# Designing a nanobody against aminodeoxychorismate lyase

Target, aminodeoxychorismate lyase: MSEQELLAAINIPALPTLEGYLAPDTYLYPRDTSDLVFFRQAAKKMQTDIRTAWEQRAEDLAISSPAEMVNLASIIEKETAHPSDRNSVAAVFHNRLKIDMPLQTDPTVIYGMGETYRGNIRKVDLQTDTPWNTYTRRGLPATPIAMPGRAALLAAVQPAPTDALYFVSLNDGSGKSHFSNNLNAHNQAVQRYILKRP

Starting nanobody, numbered sequentially like the target: EVQLQASGGGFVQPGGSLRLSCAASGATFSNYIMGWFRQAPGKEREFVSAITDDPDGFHYYADSVKGRFTISRDNSKNTVYLQMNSLRAEDTATYYCAWGYSSVSGPVFSYWGQGTQVTVSS

Backbone model:
Amino acid sequence: MSEQELLAAINIPALPTLEGYLAPDTYLYPRDTSDLVFFRQAAKKMQTDIRTAWEQRAEDLAISSPAEMVNLASIIEKETAHPSDRNSVAAVFHNRLKIDMPLQTDPTVIYGMGETYRGNIRKVDLQTDTPWNTYTRRGLPATPIAMPGRAALLAAVQPAPTDALYFVSLNDGSGKSHFSNNLNAHNQAVQRYILKRP
Amino acid sequence: EVQLQASGGGFVQPGGSLRLSCAASGATFSNYIMGWFRQAPGKEREFVSAITDDPDGFHYYADSVKGRFTISRDNSKNTVYLQMNSLRAEDTATYYCAWGYSSVSGPVFSYWGQGTQVTVSS
Repeated sequence: MSEQELLAAINIPALPTLEGYLAPDTYLYPRDTSDLVFFRQAAKKMQTDIRTAWEQRAEDLAISSPAEMVNLASIIEKETAHPSDRNSVAAVFHNRLKIDMPLQTDPTVIYGMGETYRGNIRKVDLQTDTPWNTYTRRGLPATPIAMPGRAALLAAVQPAPTDALYFVSLNDGSGKSHFSNNLNAHNQAVQRYILKRP
Repeated sequence: EVQLQASGGGFVQPGGSLRLSCAASGATFSNYIMGWFRQAPGKEREFVSAITDDPDGFHYYADSVKGRFTISRDNSKNTVYLQMNSLRAEDTATYYCAWGYSSVSGPVFSYWGQGTQVTVSS
């Protein structure tokens, strides 16, 4: 993997966010004079995870580089609620990329909003073209939107063998989702799992 | 920004009918969903009905209103309607309209109207 590809993968978010991003959500770790050692260890782990995941990639992917793997994995990280769904969520995004369908994933809009996000995505936010907005642009966002873990990296290059294009929460406390390959089936699942249960 | 104006509520006897309207102001775009929710005093807000913006319009109904309520839209007026027939006392609630969009992971309702009161009493 090139240094430039690794730097692109690691350089999200900015310096203060990189500190909070790498330290608090990966490790139970007191904040003291060892923070620099912790960052160095986290960066080394990330480099290893990127290289090993890319080497284990499946055939016929919609992505073609480690940088794109990290980018896609950052979306999978934010969209997956249950570990058993990770590869199916990855498959949905691969399938959309293959047919040039917008990814339409809210974490990418939220990332572009930065500090203006207040817990709700407004119509204007969906319509505002940013380098990350997957409603206004096709393909992957301009950069990763999160720092993905090893499991998300692996899922990004090992998508489940499904033709799904949509998913929706089962809304039963499990964190699992229903996956659909067409809009009509998706709408029926929305009716069954989201709208029937208030 | 989207603003939702709900109207058409009122007092009606059991078995009667009302038609609610929800006018949306602001630019519209594809991949939206509009719907109705209701909340009776002391109860949680519950789903009533929703309609998508695709040409044939997918229609959603809660089981408690299926067969009695009909959702429709008029794209020229940017308005969604709820025809409520065979009203019952348990339909008494404040009815809220909502606007949302379709994400890869399902609908998200991001705008809510002020509500209109429906009271069904003999």

All structures and binding effects described here are predicted by computation, and none has been measured.

## CDR3 and CDR1

The first variant carries F109R in CDR3, where the binder's Phe109 only grazes the target's Leu195. The predicted effect on binding, judged against the starting design, is a large reduction, and the replacement is dropped. No reliable bound arrangement emerges. So light a contact hardly explains this, though the ring may support the loop in a way that charged arginine cannot.

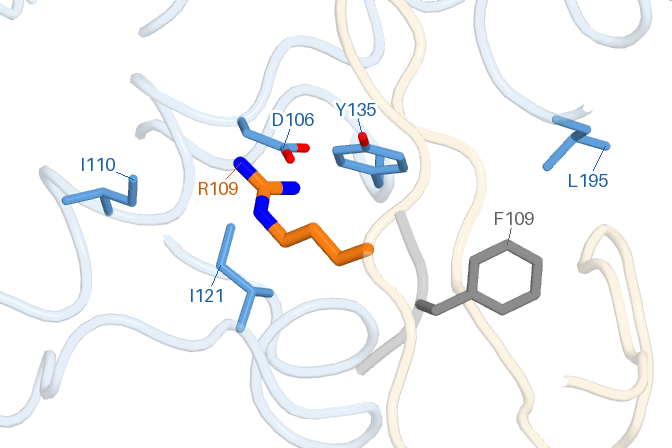
F109R laid onto the earlier pose near target Asp106, Tyr135 and Leu195, with the old side chain gray, the new one orange and target residues blue. Each close-up shows one of several predicted models, with close polar atoms joined by dashes; some don't hold up in repeat predictions, and the text doesn't count them.

Next comes N31M/Y101L/S102M/S103G. The binder's Tyr101 hydrogen-bonds to target Asp106 and rests against Ile121, Leu126 and Tyr135, while the other three residues make glancing contacts around target Gln104. This form is predicted to perform far worse than the starting design, which stays. It has no dependable placement. Leucine cannot supply tyrosine's hydrogen bond, a plausible cause, but the four replacements cannot be separated.

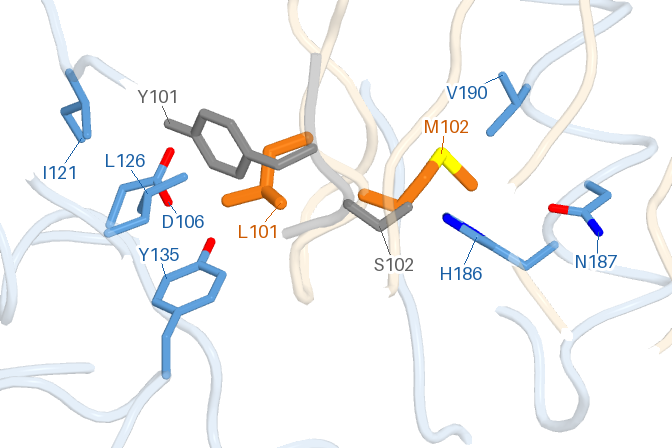
Y101L and S102M, with target Asp106, Ile121, Leu126 and Tyr135.

The binder is then changed by Y32Q/S110N. Its Tyr32 has no stable target contact, and Ser110 hydrogen-bonds to target Asn120 and the Ile121 backbone. What follows for predicted binding is enhancement, making this the best design so far. Gln32 brushes target Lys123, and Asn110 keeps only the Ile121 bond. These contacts do not explain the gain.

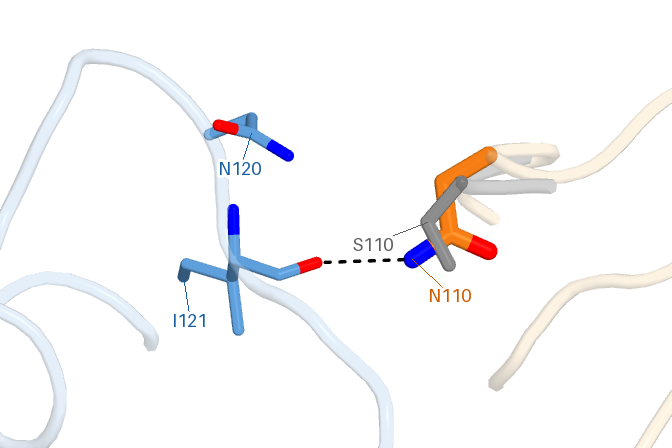
S110N beside target Asn120 and Ile121.

## Around the target's Asp106

Y101H replaces the binder's tyrosine that bonds to target Asp106 and lies against Leu126 and Tyr135. In a word, the predicted result is neutral, so tyrosine stays. His101 makes the same contacts, probably because it too combines a flat ring with a hydrogen-bond donor.

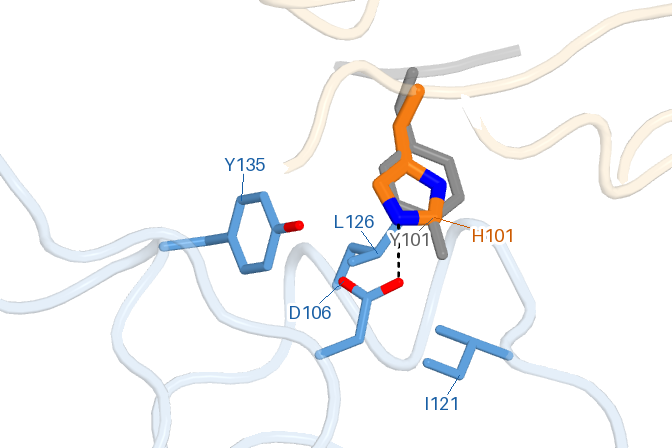
Y101H among target Asp106, Ile121, Leu126 and Tyr135.

Y101W/S102G alters that same tyrosine and the binder's Ser102, which lightly touches target Gln104 and Tyr135. Once the pair is introduced, the nanobody becomes a weaker predicted binder, and neither replacement is kept. Yet Trp101 retains the bond to target Asp106, adds one to Tyr135 and reaches Ile121, while Gly102 touches what serine did. The larger ring may fit with strain, or glycine may loosen the loop.

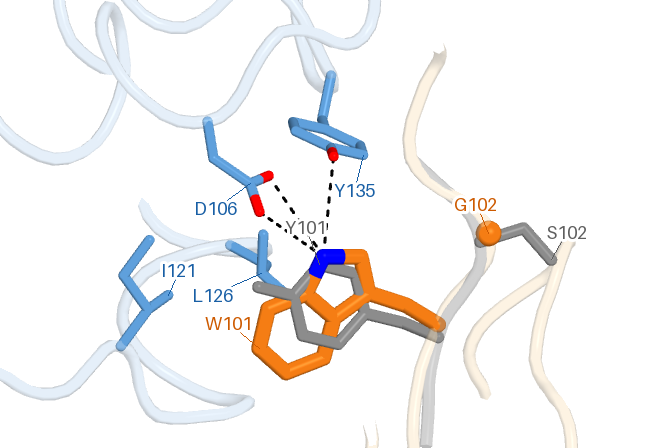
Y101W and S102G, with target Asp106, Ile121, Leu126 and Tyr135.

F58Y/Y101D pairs a replacement of CDR2's Phe58, which lies against target Asn187 and Gln188, with another at Tyr101, the partner of target Asp106. Set against the best design so far, this variant is predicted to be a far weaker binder and is discarded. No convincing complex forms. Aspartate would face another negative charge, making repulsion a likely contributor.

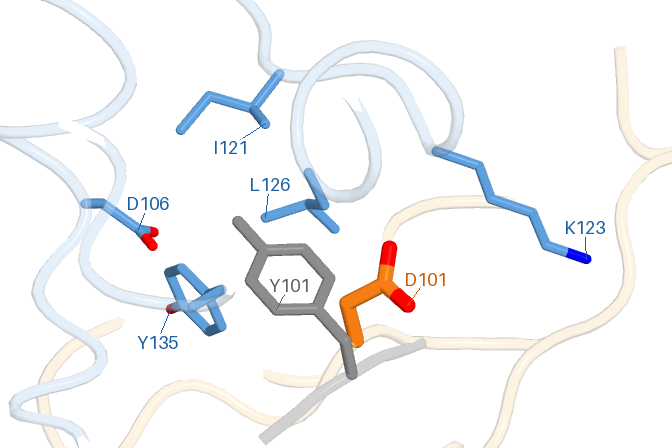
Y101D laid onto the earlier pose near target Asp106, Leu126 and Tyr135.

P55R/F58Y/Y101H/N110S revisits the binder's Phe58 and Tyr101. It also replaces Pro55, which has no lasting target contact, and Asn110, which bonds to the target's Ile121 backbone. The predicted effect on binding is an improvement, and all four are carried forward.

Arg55 finds no steady partner, Tyr58 rests on target Asn187, His101 preserves tyrosine's contacts, and Ser110 only skims target Ile121. The binder's Phe109 now settles against target Leu195. Since Y101H alone was neutral, the gain probably involves the other replacements or their combination.

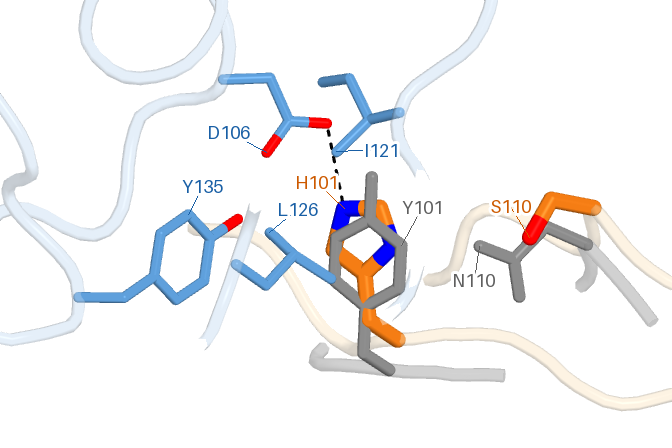
Y101H and N110S, with target Asp106, Ile121, Leu126 and Tyr135.

In D54S/H101V, the binder's Asp54 starts out grazing target Leu183, and His101 holds the bond to target Asp106. This form is predicted to perform far worse than the best design so far and is set aside. Its position on the target is uncertain. Valine has neither a ring nor a side-chain donor, a likely problem, although D54S may contribute.

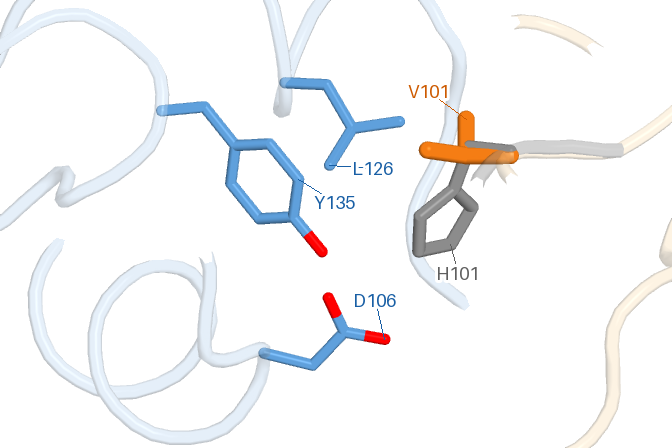
H101V laid onto the earlier pose near target Asp106, Leu126 and Tyr135.

## CDR2 and the middle of CDR3

The binder is changed by Y58F, at a ring lying against target Asn187. What follows for predicted binding is no net effect, and Tyr58 remains. Phenylalanine makes the same contact, suggesting that the hydroxyl adds little.

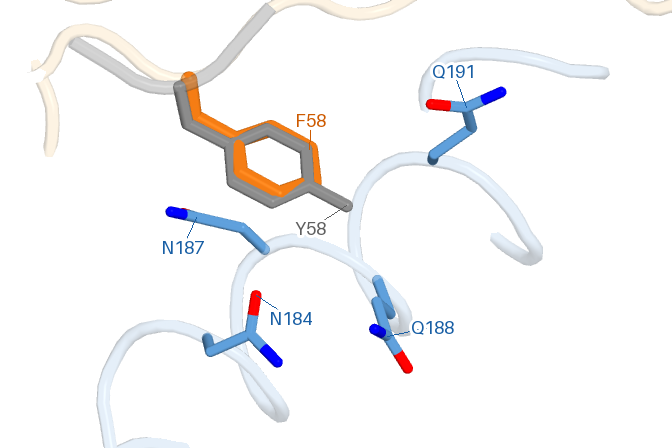
Y58F near target Asn184, Asn187, Gln188 and Gln191.

F29I/D54N/S103T/S105R spans all three binding loops. The binder's Phe29 rests on target Leu126 and Gln127, and Ser105 on target Phe167. Asp54 grazes target Leu183, while Ser103 brushes target Gln104, Asp106 and Tyr135. Summed up in a word, the prediction is neutral, and the set is not adopted.

Arg105 keeps its contact and adds a salt bridge and hydrogen bond to target Glu79. Ile29 trades target Leu126 for Lys123, which also bonds to the binder's Ser25 backbone. The other two replacements leave their contacts unchanged. An exposed salt bridge may barely repay the cost of shedding water, or gains and losses may cancel.

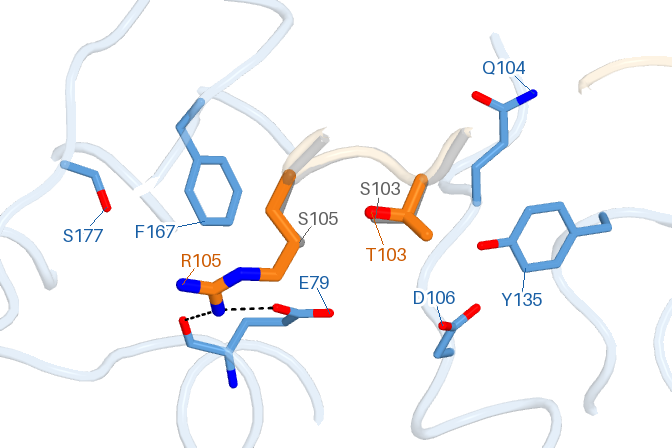
S105R and S103T, with target Glu79, Gln104, Asp106, Tyr135 and Phe167.

P107Y replaces the CDR3 proline that sits against target Val190. Once it is introduced, the nanobody becomes a much weaker predicted binder, so proline stays. Tyr107 still touches target Val190, and the contacts offer no explanation. Proline's compact, rigid ring may hold the loop in a suitable shape.

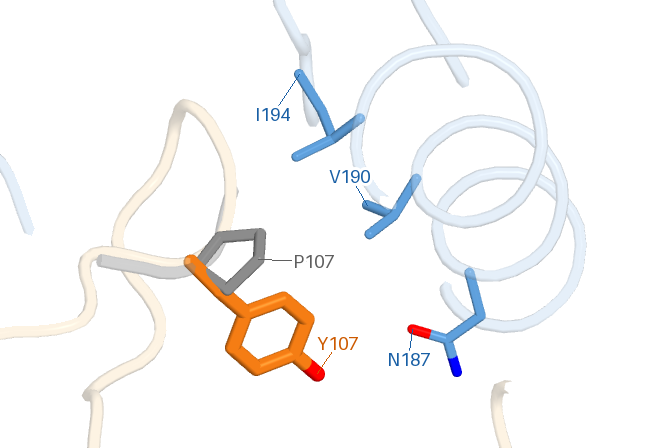
P107Y near target Asn187, Val190 and Ile194.

V104W acts on a binder valine nestled among target Phe93, Arg96, Gln104, Thr105 and Phe167, with backbone-to-backbone hydrogen bonds to Gln104 and Phe167. Set against the best design so far, the variant is a far weaker predicted binder and is rejected. It finds no trustworthy bound position. Tryptophan is probably too large for this pocket.

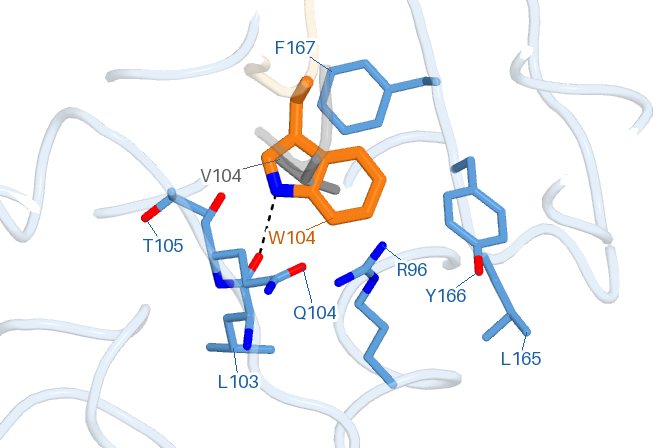
V104W among target Arg96, Gln104, Thr105 and Phe167.

N31R/H101F/S103R/S110M replaces the binder's Asn31 and His101, which hydrogen-bond to target Gln104 and Asp106 respectively. It also replaces Ser103 and Ser110, which lightly touch the target around Asp106 and Ile121. The predicted effect is a large reduction in binding, and none is kept. No reliable complex emerges. Phenylalanine offers a ring without a donor, but the bulky newcomers elsewhere could equally be responsible.

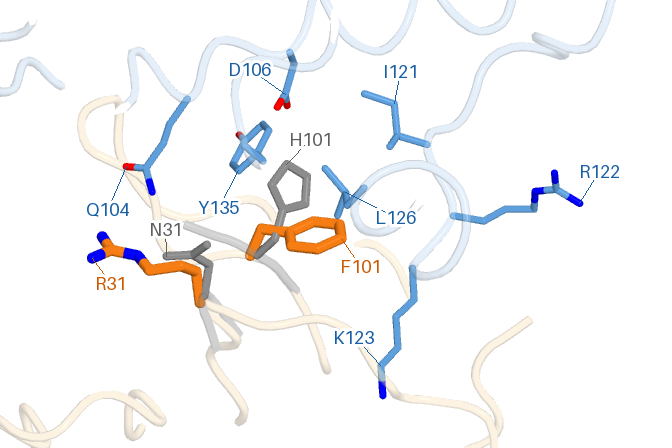
N31R and H101F laid onto the earlier pose near target Gln104, Asp106, Leu126 and Tyr135.

G26D/V104P changes the binder's Gly26, which grazes target Lys123, and the pocket-filling Val104. This form is predicted to perform far worse than the best design so far, which stands.

Asp26 has no stable contact. Pro104 loses target Phe93 and Thr105 and the backbone bond to Gln104, plausibly because proline lacks an amide hydrogen. New backbone bonds from the binder's Ser102 and Ser105, to target Tyr135 and Phe167, apparently do not compensate. G26D may share the blame.

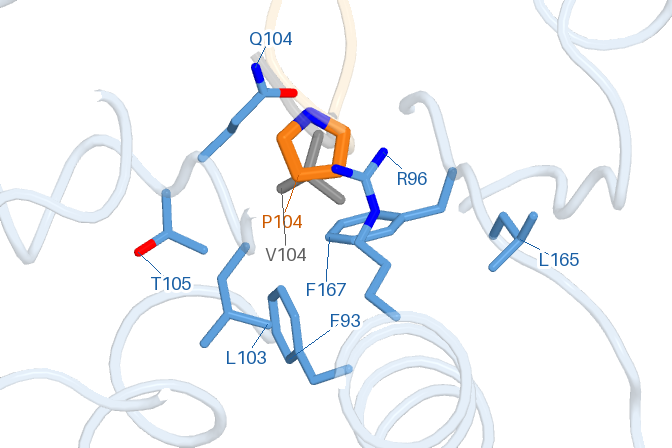
V104P among target Phe93, Arg96, Gln104, Thr105 and Phe167.

## The Lys123 patch and the rim

The binder is changed by W99N, where its tryptophan lies against target Lys123. What follows for predicted binding is impairment, so Trp99 is retained. Asn99 makes no steady contact, and its surroundings shift. Target Lys123 loses the binder's Val2 and Ala27 but gains Ser30 and Gln32. The binder's Phe29 leaves target Leu126, and His101 reaches target Ile121. The broad ring probably supports lysine's hydrocarbon stem and organizes this patch.

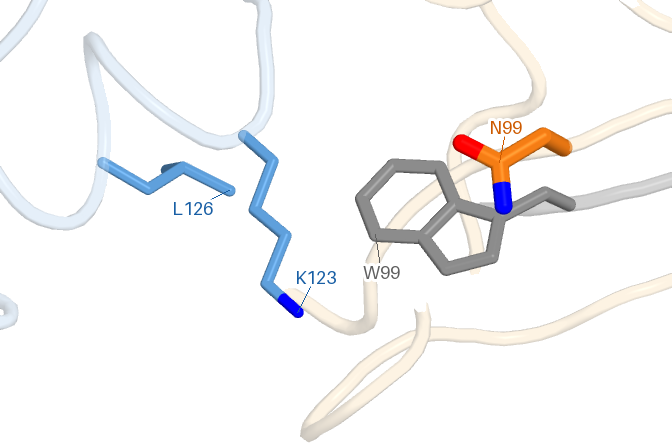
W99N beside target Lys123 and Leu126.

Y111S replaces the binder's tyrosine that rests on target Arg122. In a word, predicted binding is better, and this becomes the best design so far. Ser111 has no lasting target contact. The binder's Glu46 now meets target Pro198, while Phe109 loses its packing with target Leu195. A smaller side chain may let the nanobody seat more comfortably, but the contacts do not settle the reason.

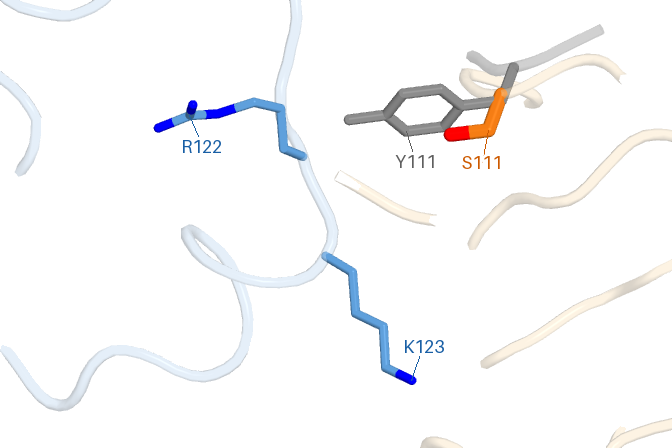
Y111S near target Arg122 and Lys123.

D56N removes a charge from a CDR2 residue with no steady target contact. Once it is introduced, the nanobody is predicted to bind neither more tightly nor more weakly, and Asp56 stays. Asn56 also has no partner, which probably explains the indifference.

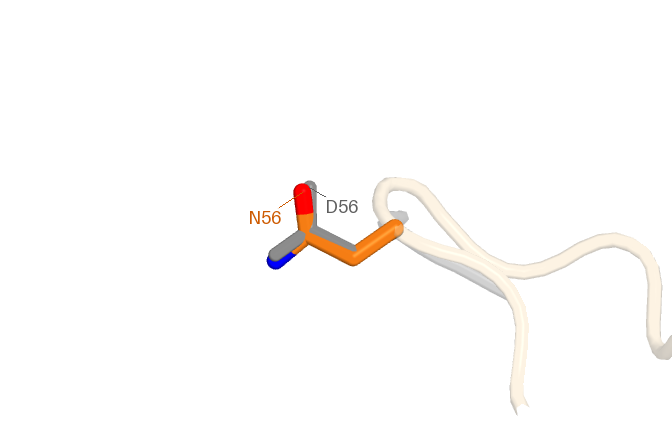
D56N, with no target residue close enough to be drawn.

Q32Y/R55P/Y58F/H101Y restores four starting residues. The binder's Gln32 and Arg55 have no stable target contacts, Tyr58 rests on target Asn187, and His101 bonds to target Asp106. Set against the best design so far, this variant is a weaker predicted binder and is not kept.

Tyr32 and Pro55 find no partners, while Phe58 adds target Gln188 and Tyr101 adds target Ile121. However, the binder's Phe29 loses target Leu126, and Asn31 loses its bond to target Gln104. The swaps at 58 and 101 were each neutral alone, which points tentatively to position 32 or 55 acting through loop shape.

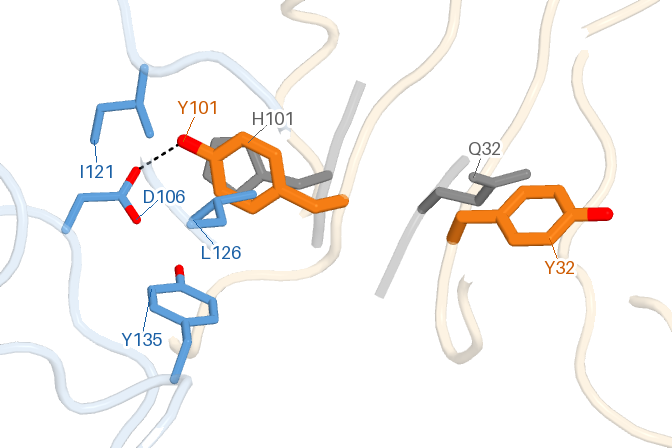
H101Y and Q32Y, with target Asp106, Ile121, Leu126 and Tyr135.

## What the target wants from a binder

The best design overall carries Y32Q/P55R/F58Y/Y101H/Y111S. It is predicted to bind far better than the starting nanobody, with a confidently modelled interface.

Final sequence: EVQLQASGGGFVQPGGSLRLSCAASGATFSNQIMGWFRQAPGKEREFVSAITDDRDGYHYYADSVKGRFTISRDNSKNTVYLQMNSLRAEDTATYYCAWGHSSVSGPVFSSWGQGTQVTVSS

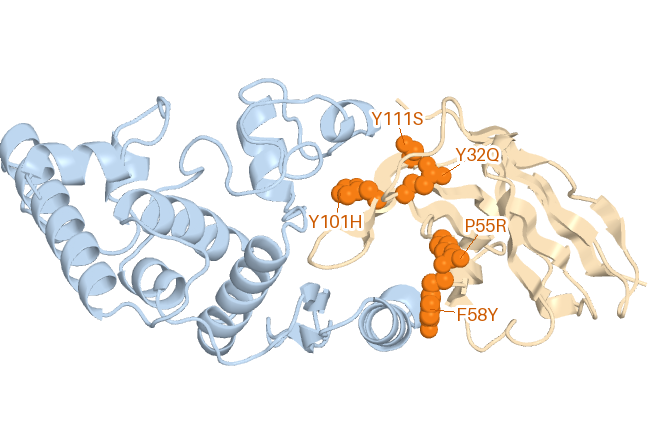
The whole final complex, with the target pale blue, the binder pale orange and side chains that differ from the start as orange spheres.

The predictions favor an interface anchored by CDR3. Binder position 104 suits a compact hydrophobic residue such as valine, with its backbone free to pair with target Gln104 and Phe167. Position 101 suits a modest ring that can donate a hydrogen bond to target Asp106, either histidine or tyrosine. They also favor keeping Trp99 against target Lys123, Pro107 against target Val190, and Phe109.

Around this core, the binder's Phe29 and Asn31 meet target Leu126, Gln127 and Gln104. Its Phe47, Tyr60 and Tyr61, never varied here, cover the target helix from Asn187 to Leu195. Either phenylalanine or tyrosine serves at binder position 58, and serine is preferred to tyrosine at 111. Gln32 and Arg55 are worth keeping, though their separate contributions are unknown.

The predictions argue against bulk at binder positions 104 and 107 and arginine at 109. Proline at 104 and residues lacking a donor at 101 also look unfavorable, although they were tried only alongside other replacements. Extra contacts alone are no assurance of better predicted binding.